# Fitting a nanobody to an SMI1-KNR4 protein

How can one binder satisfy both exposed aromatic rings and a neighbouring cluster of acids? The rings invite a nonpolar partner, while the acids give up their water reluctantly unless offered hydrogen bonds or positive charge. This site on the SMI1-KNR4 cell-wall protein from Lentzea poses that problem.

Target sequence: MDLVDTWRALLGDVGKPAPQVDWAAVEAELGTALPADYRVLAENYPGLDIGQFLSVFHPVSSGPDEFSLREFAEQTLGNLRKLREDVPGLIPHPLHPEPGGVLPWGVTDNNDFLCWLRKGEPDEWPVVVTSVHEWWVHEGNMQSFLVGVLKREIVCPLFPDDFPDEDVVVESV

Starting nanobody: QVQLVESGGGLVQPGRSLRLSCAASGYYLSFIKLAWYRQAPGKQRELVASIGFRGRTDYADSVKGRFTISRDNGKNTVYLQMNSLKPEDTAVYYCNVDDTDYWGQGTQVTVSS

Folding the sequences together gives this model.
């Protein structure tokens, strides 16, 4: 099943079109190429709020009250750098733009941050989930992570037992 | 370094209102669940209200309908509007970034006639 078919089977129709993305500008601003599964997601979906719990940021904000992927990543990385400075040993990974650094792309309503771990080529990047006190690696790409979690085929230990609900709702932001 | 600074406390009569503010420096609040706690003399610190990054709120039963938590990410600030204050609301109020050790110094609220 190709990338777009998998996203549509998982997420359905959210009732709003994806904003157009200037990928060259986005990748230049972030200082890295991005994985194909995310690029296909962002070409077909706006920013997402999944189950009123898990947010996935889009490269293009939907308005002045919403954040782009870059704005989210920059603020989250700034906070992680501050925590690394204040508490030696707390952060077990490099932080983007450092080589092999984590690059945030999502957040939960419980302050879990979802990141790419930039080891290898973008399409090979695994997902890291962190509450900062706990760090967990999914050995697969972003699409496999979201499919696995939303179909209850993998268990992320940082997420509560009641996510996702049987009738999880995916909304545009 | 990271600083959380609470303000807006004071001495007020029952039935009056106060608005607490908590401003952060050195740390972005925008994507973080934020909370207000209070601690009365001789009691354990208790959660008063929380607000998620998309604005979803939760309140202790004792303050529902009287207190409103809100956030202004542009000012890196969280607020607690406290209406219909009662003597039992007397406490030091603290803001906290949920799941971190960052606490402010607190602001005293005293409700007395």
């Amino acid at each position: 099943m190709d990338l777009v078919d998998t996203w549509r089977a998982l997420l359905g129709d959210v009732g709003k079109p994806a904003p157009q993305v200037d990928w060259a500008a986005v990748e230049a601003e972030l200082g890295t190429a991005l994985p194909a599964d995310y690029r296909v997601l962002a070409e077909n979906y706006p920013g997402l709020d999944i189950g009123q719990f898990l947010s996935v940021f889009h490269p293009v904000s939907s308005g002045p009250d919403e954040f782009s992927l870059r704005e989210f990543a920059e603020q989250t990385l700034g906070n992680l750098r501050k925590l690394r400075e204040d508490v030696p040993g707390l952060i077990p990974h490099p932080l983007h733009p450092e080589p092999g650094g984590v690059l945030p792309w999502g957040v939960t309503d419980n302050n879990d941050f979802l990141c790419w771990l930039r080891k290898g080529e973008p399409d090979e990047w695994p997902v890291v989930v962190t509450s900062v006190h706990e760090w967990w690696v999914h050995e697969g790409n972003m699409q496999s992570f979201l499919v696995g979690v939303l179909k209850r085929e993998i268990v992320c230990p940082l997420f509560p037992d009641d996510f996702p609900d049987e009738d999880v709702v995916v909304e545009s932001v | 370094q990271v600083q959380l600074v609470e303000s807006g406390g004071g001495l007020v009569q029952p039935g009056r209102s106060l608005r607490l503010s908590c401003a952060a420096s050195g740390y972005y609040l925008s994507f973080i669940k934020l909370a207000w706690y209070r601690q009365a003399p001789g009691k354990q610190r208790e959660l008063v209200a929380s607000i998620g990054f998309r604005g979803r709120t939760d309140y202790a039963d004792s303050v529902k309908g009287r207190f409103t938590i809100s956030r202004d990410n542009g000012k890196n600030t969280v607020y607690l509007q406290m209406n219909s204050l009662k003597p039992e609301d007397t406490a030091v109020y603290y803001c906290n970034v949920d799941d971190t050790d960052y606490w402010g110094q607190g602001t005293q609220v005293t409700v007395s006639s």

All structures and binding outcomes here are computer predictions, not measurements. Residues are numbered sequentially along each chain, without an antibody scheme. Each variant is built on and compared with the running best, initially the starting nanobody.

## K33R

Q: What happens when arginine replaces lysine in CDR1?

A: Predicted binding is improved, and K33R enters the running best. The backbone hydrogen bond to target N111 stays, and arginine adds a salt bridge with target D109. Since the charge is the same, its longer reach and broader tip probably matter. Binder I32 also gains packing against target N111.

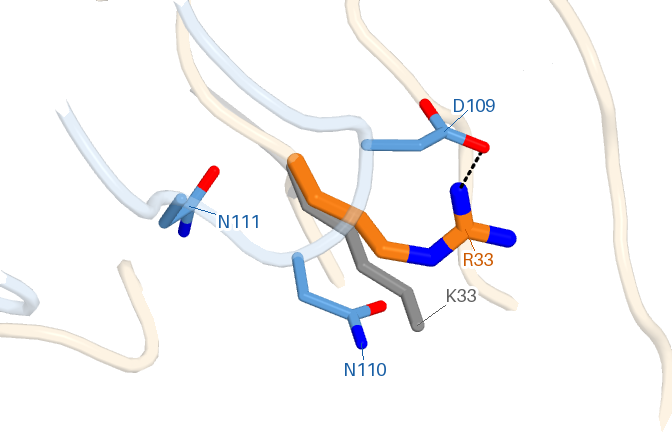
K33R, with the old side chain gray, the new one orange, and target D109, N110 and N111 blue. These views use one predicted model apiece and draw its polar contacts as dashes; the text counts only contacts that most of the models share.

## I32Y/R33Q/R56T/D99Y

Q: How does the design fare with two tyrosines added and two arginines removed?

A: The modelled interface deteriorates sharply. Binder Y32 hydrogen-bonds to target T76 and N79, and binder Y99 lies against target L83, N111, F113 and V132. However, binder Q33 and T56 give up the arginines' salt bridges to target D109 and, for position 56, D49. Lost charge pairing may outweigh the additions.

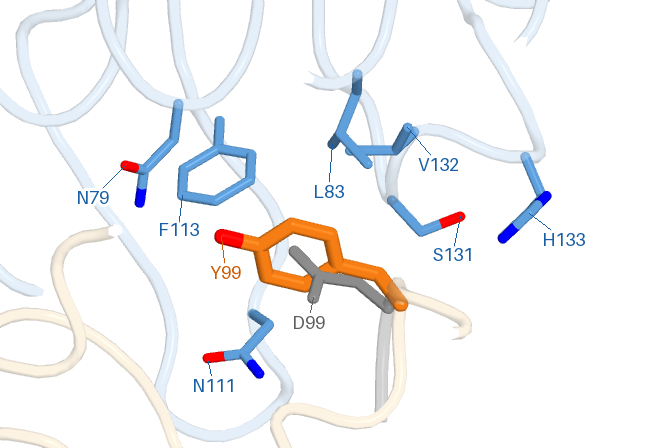
D99Y beside target L83, N111, F113, V132 and H133.

## R33Y

Q: What does tyrosine alone do at binder position 33?

A: Predicted binding is greatly reduced. The backbone bond to target N111 survives, but the salt bridge with target D109 goes. A bulky neutral ring seems a poor partner for this acidic loop.

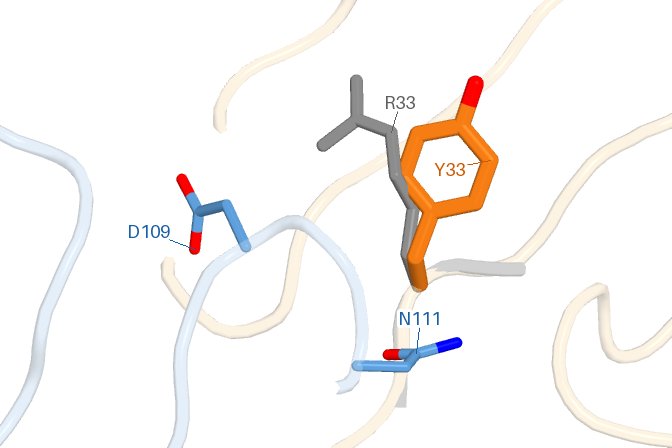
R33Y beside target D109 and N111.

## Y27E/G52D/T100V/Y102R

Q: What follows from putting a new charge in each CDR?

A: The set is expected to hurt badly, and the binder cannot be placed reliably. In the running best, Y27 and Y102 cover target L83, and G52 lies near target D109. Charging the former and setting acid beside acid are plausible costs, though neither is isolated.

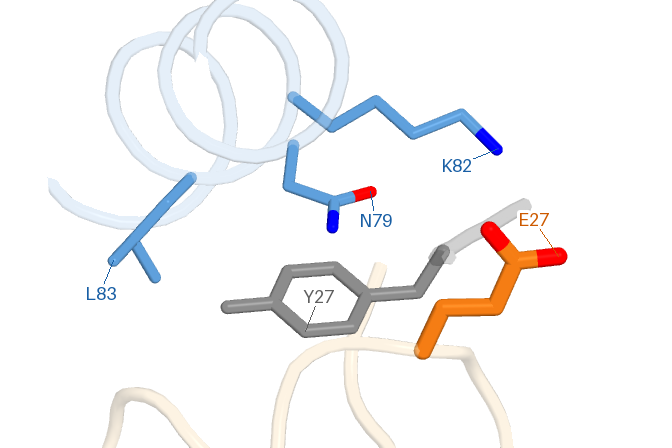
Y27E beside target N79, K82 and L83.

## Y27W/R33F/D98N/Y102F

Q: How do three aromatic substitutions and an amide perform together?

A: Predicted binding falls steeply. Binder W27 keeps tyrosine's contacts, and N98 remains marginal. Binder F33 rests on target D109 and N110 without a salt bridge, while binder F102 trades target L83 and D86 for V87. Lacking a hydroxyl, it cannot hydrogen-bond to D86. Either phenylalanine could contribute.

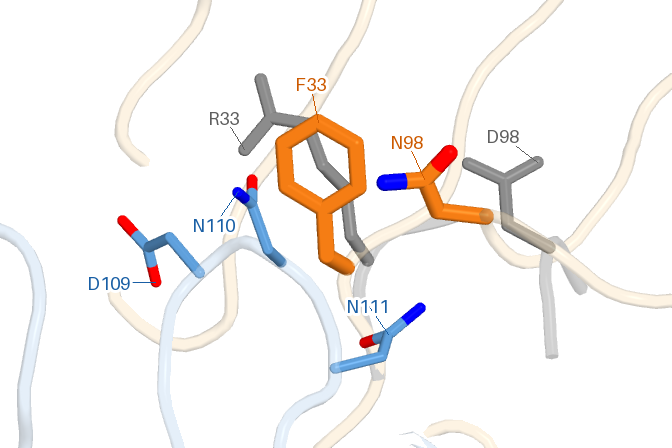
R33F/D98N beside target D109, N110 and N111.

## Y27W

Q: What does the tryptophan do by itself?

A: Predicted binding is essentially unchanged, and the running best keeps Y27. Either ring covers target N79 and L83, although binder I32 and D99 lose contacts. The preceding decline therefore probably involves the other substitutions.

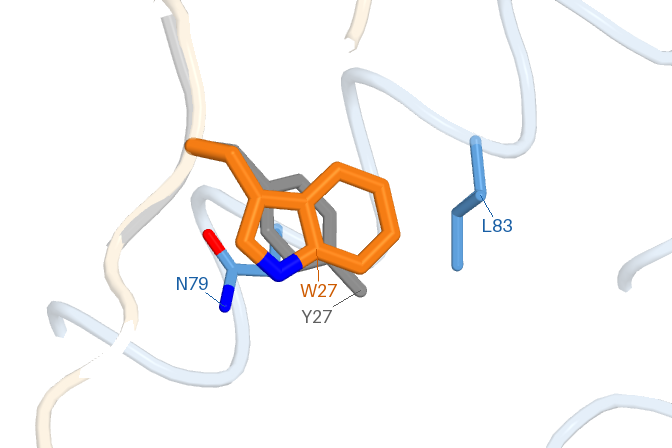
Y27W beside target N79 and L83.

## G26V/Y27F/F31W/R54Y

Q: What if CDR1 grows bulkier and CDR2 swaps an arginine for tyrosine?

A: The modelled interface deteriorates severely, leaving no dependable arrangement to inspect. Beforehand, binder F31 sits among target F57, F67 and F72, and binder R54 pairs with target E66. Crowding or lost charge could matter, but the cause is unresolved.

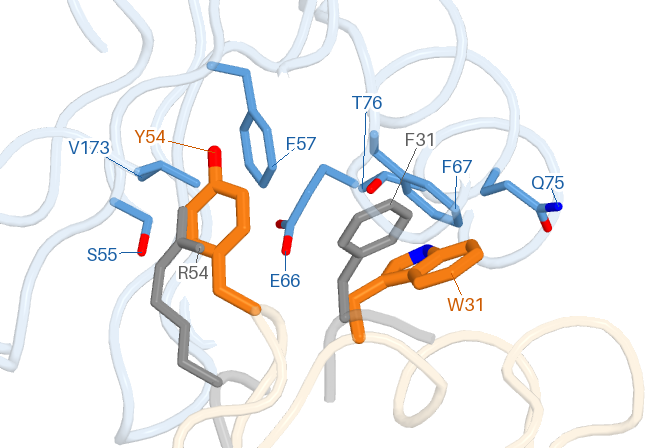
F31W/R54Y beside target S55, F57, E66 and F67.

## G26P/Y28T/R33T/R54T

Q: What comes of introducing a proline and three threonines?

A: Predicted binding is much reduced, and the binder's position becomes uncertain. Threonine is short and neutral, so it cannot reproduce the salt bridges of binder R33 and R54, and may cover target Q75 and N79 less well than binder Y28. Proline could also reshape the loop.

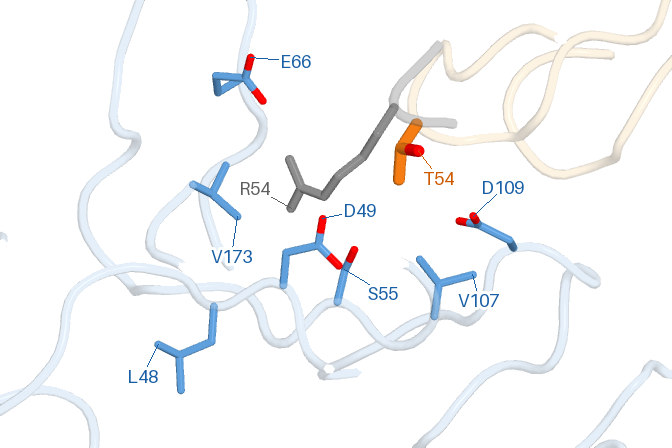
R54T beside target D49, S55, E66 and V173.

## S30N/F31L/Y102L

Q: How do leucines serve in place of two rings, alongside a new asparagine?

A: The combination is expected to hurt greatly, and no trustworthy complex emerges. It removes binder F31's ring from the target's aromatic patch, along with the hydroxyls through which binder S30 and Y102 bond to target Q75 and D86. Nonpolar character alone may be insufficient here.

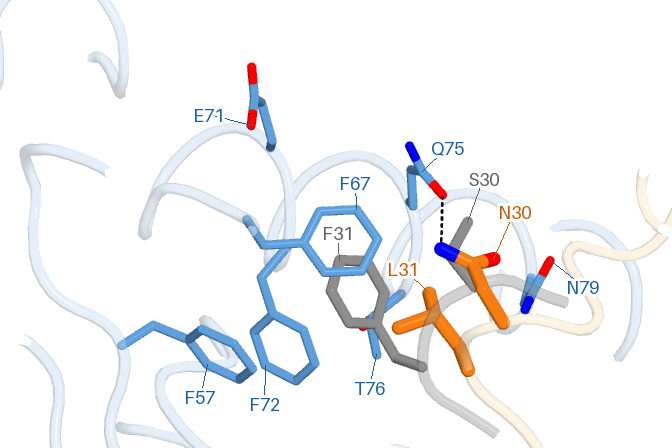
S30N/F31L beside target F57, F67, F72 and Q75.

## S30T/I32V/D99N

Q: What is the effect of three conservative substitutions?

A: The modelled interface improves, and all three join the running best. Binder T30 retains the hydrogen bond to target Q75 and, with an extra methyl group, packs against F67. Binder N99 keeps its backbone bond to target H133 and adds a bond to the backbone of N110, plausibly because an amide can donate where aspartate cannot. The smaller V32 loosens contact with target N111 and F113. Their separate contributions are unknown.

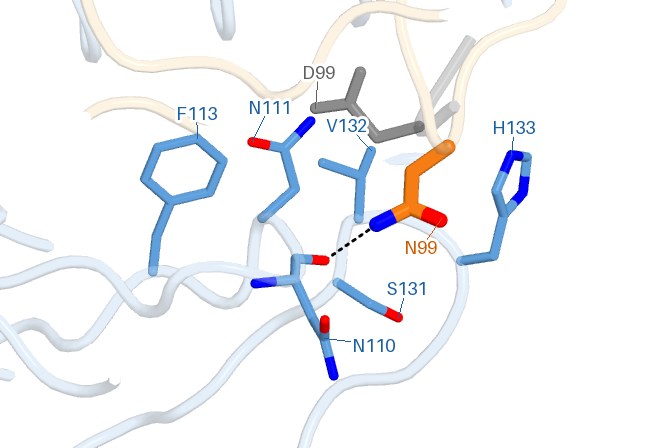
D99N beside target N110, N111 and H133.

## L34V/G52S/F53Q/D98V

Q: What happens when CDR2 becomes more polar and two valines appear elsewhere?

A: Predicted binding is improved, making this the running best. Binder S52 hydrogen-bonds to target D109, which glycine only grazed. Binder Q53 exchanges ring packing on target F57 and F67 for hydrogen bonds to S55 and D109 and contact with V107. Binder V98 preserves the backbone bond to target N111, while V34 makes no lasting contact.

Binder R33 and R54 lose salt bridges to target D109 and D49, respectively. The new hydrogen bonds may compensate, as may removing a negative charge near an acidic surface.

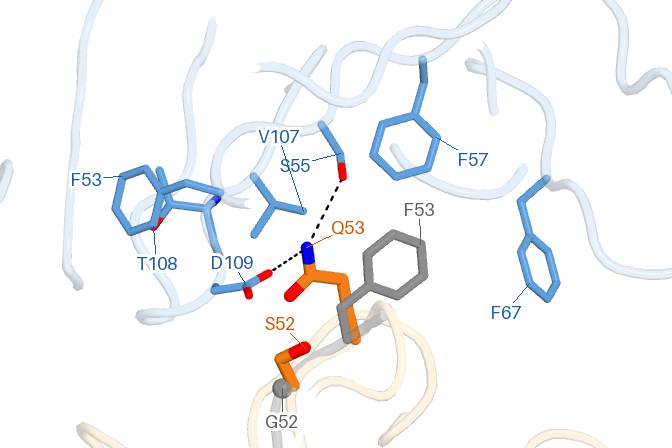
Binder G52S/F53Q beside target S55, F57, F67, V107 and D109.

## F31W

Q: How does a larger ring fare in the aromatic patch?

A: It is expected to hurt. Tryptophan still meets target F57, F67 and F72 and reaches V107, but leaves E71 and Q75. Binder Q53 also shifts its hydrogen bonds from target S55 and D109 to T108 and N111, suggesting that the bulk disturbs its surroundings.

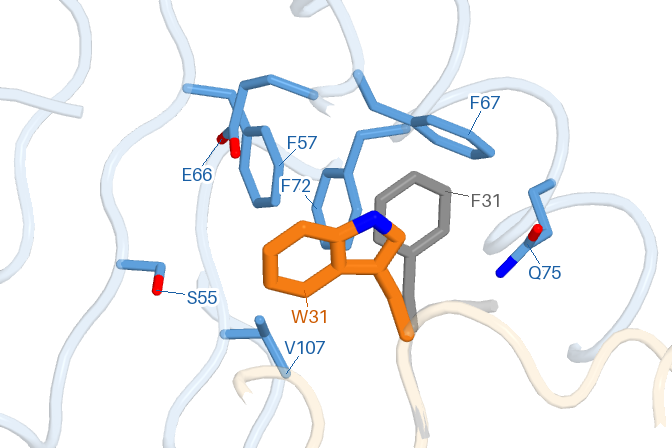
F31W beside target F57, F67, F72, Q75 and V107.

## Y27F/Y28L/R54F

Q: What if three contacting side chains lose their polar groups?

A: Predicted binding drops a long way. Binder F27 keeps its contacts, and L28 loses packing against target N79 while retaining the backbone bond. Binder F54 touches target S55 and V107, but neither it nor binder Q53 now hydrogen-bonds to S55. Disruption of this polar network is a possible cause.

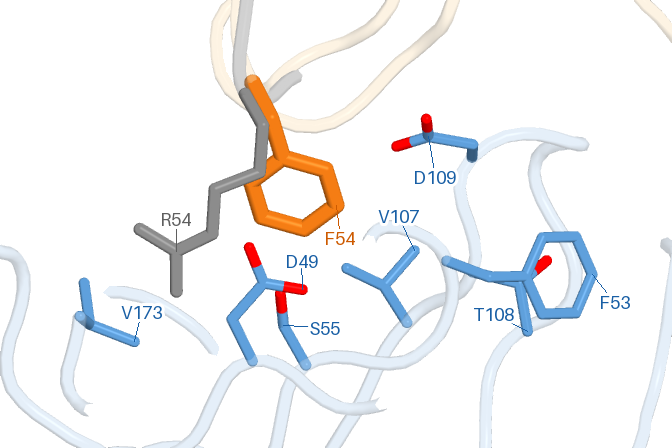
R54F beside target D49, S55, V107 and V173.

## R33Y

Q: With binder R33 no longer in a salt bridge, what does tyrosine do?

A: The modelled interface deteriorates. Tyrosine leans on target N111 but loses arginine's hydrogen bonds to N111 and the D109 backbone. Binder Q53 also loses its bond to target D109, although binder R54 regains target D49. Arginine's value apparently extends beyond the salt bridge.

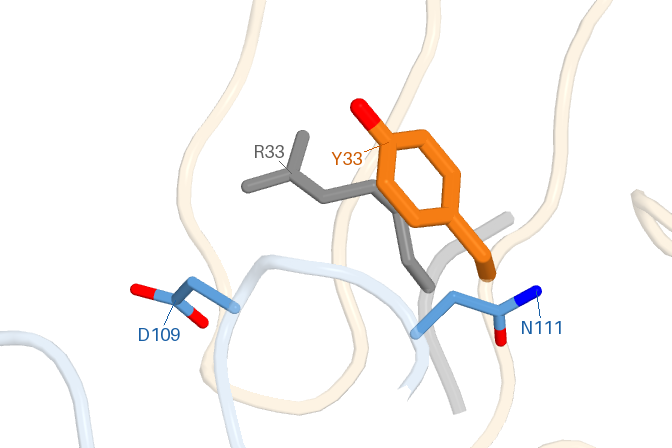
R33Y beside target D109 and N111.

## T30H/S52V/R56K/Y102M

Q: How does this set, spread across the CDRs, affect the interface?

A: Predicted binding is reduced. Binder H30 preserves the bond to target Q75, but binder V52 and M102 lack the hydroxyls that bonded to target D109 and D86. Binder K56, though still positive, only brushes target Q52 and forfeits the salt bridges with D49 and D109. Poorer pairing with these acids is the likely explanation.

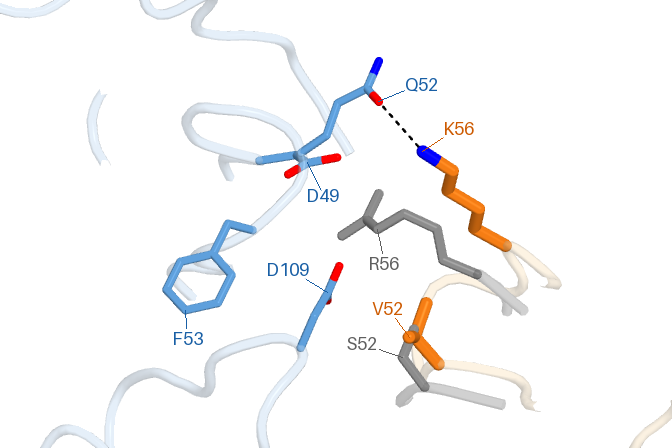
Binder S52V/R56K beside target D49, Q52, F53 and D109.

## N99Q

Q: What does lengthening this CDR3 amide do?

A: Predicted binding stays about level, so N99 remains. Glutamine makes the same hydrogen bonds to target N110 and H133, suggesting room for either length, though binder T100 slips off target L83.

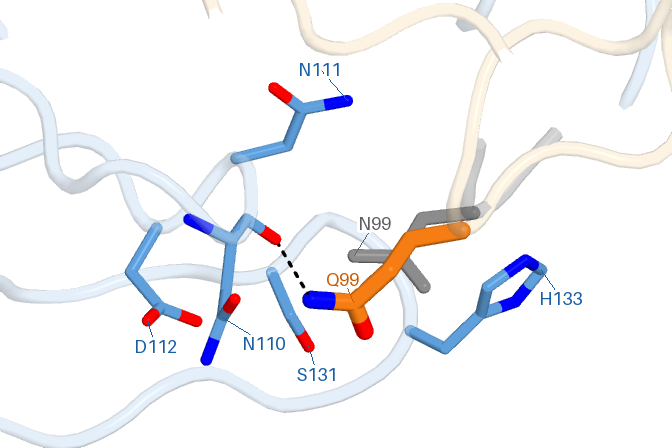
N99Q beside target N110, N111 and H133.

## Y28S/Q53F/R54L/D58N

Q: What results from a more hydrophobic CDR2 and a smaller residue in CDR1?

A: Predicted binding is roughly unchanged, and the running best stands. Binder S28 keeps the backbone bond to target N79 and bonds to Q75 in place of binder T30. Binder F53 and L54 trade hydrogen bonds for packing, the former on target S55, F57 and F67, the latter on D49. Binder R33 regains its salt bridge with target D109, and binder N58 has no stable contact. Gains and losses seem to cancel.

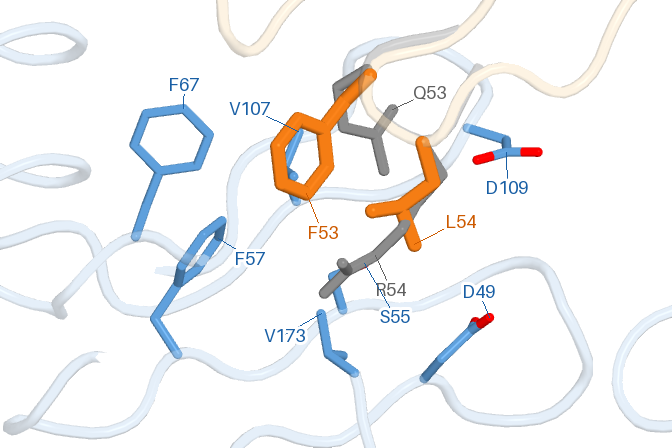
Binder Q53F/R54L beside target D49, S55, F57, F67 and D109.

## What this target wants

The overall best carries S30T/I32V/K33R/L34V/G52S/F53Q/D98V/D99N. Its interface is modelled with confidence, and predicted binding is greatly improved over the start.

Final sequence: QVQLVESGGGLVQPGRSLRLSCAASGYYLTFVRVAWYRQAPGKQRELVASISQRGRTDYADSVKGRFTISRDNGKNTVYLQMNSLKPEDTAVYYCNVVNTDYWGQGTQVTVSS

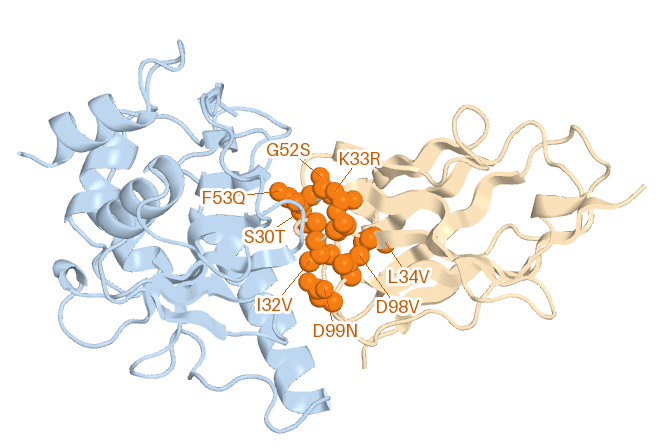
The final complex, with the target pale blue, the binder pale orange, and side chains that differ from the start as orange spheres.

For the target's aromatic patch of F57, F67 and F72, the predictions favor phenylalanine over tryptophan at binder position 31. Along the target helix bearing N79, L83 and D86, they accept tyrosine or tryptophan at binder position 27 and appear to favor tyrosine at 102.

Around target D49 and D109, they favor positive charge and hydrogen-bond donors. Binder R33 has the clearest support, whereas evidence for S52 and R56, as for Y102, comes only from combined substitutions. Binder positions 53 and 54 can use polar bonds or, in a suitable combination, nonpolar packing, and position 99 accepts either amide.

The predictions argue against an aromatic residue at binder position 33, extra bulk at 31, and combinations that strip the target's acids of their partners, even when new packing appears elsewhere.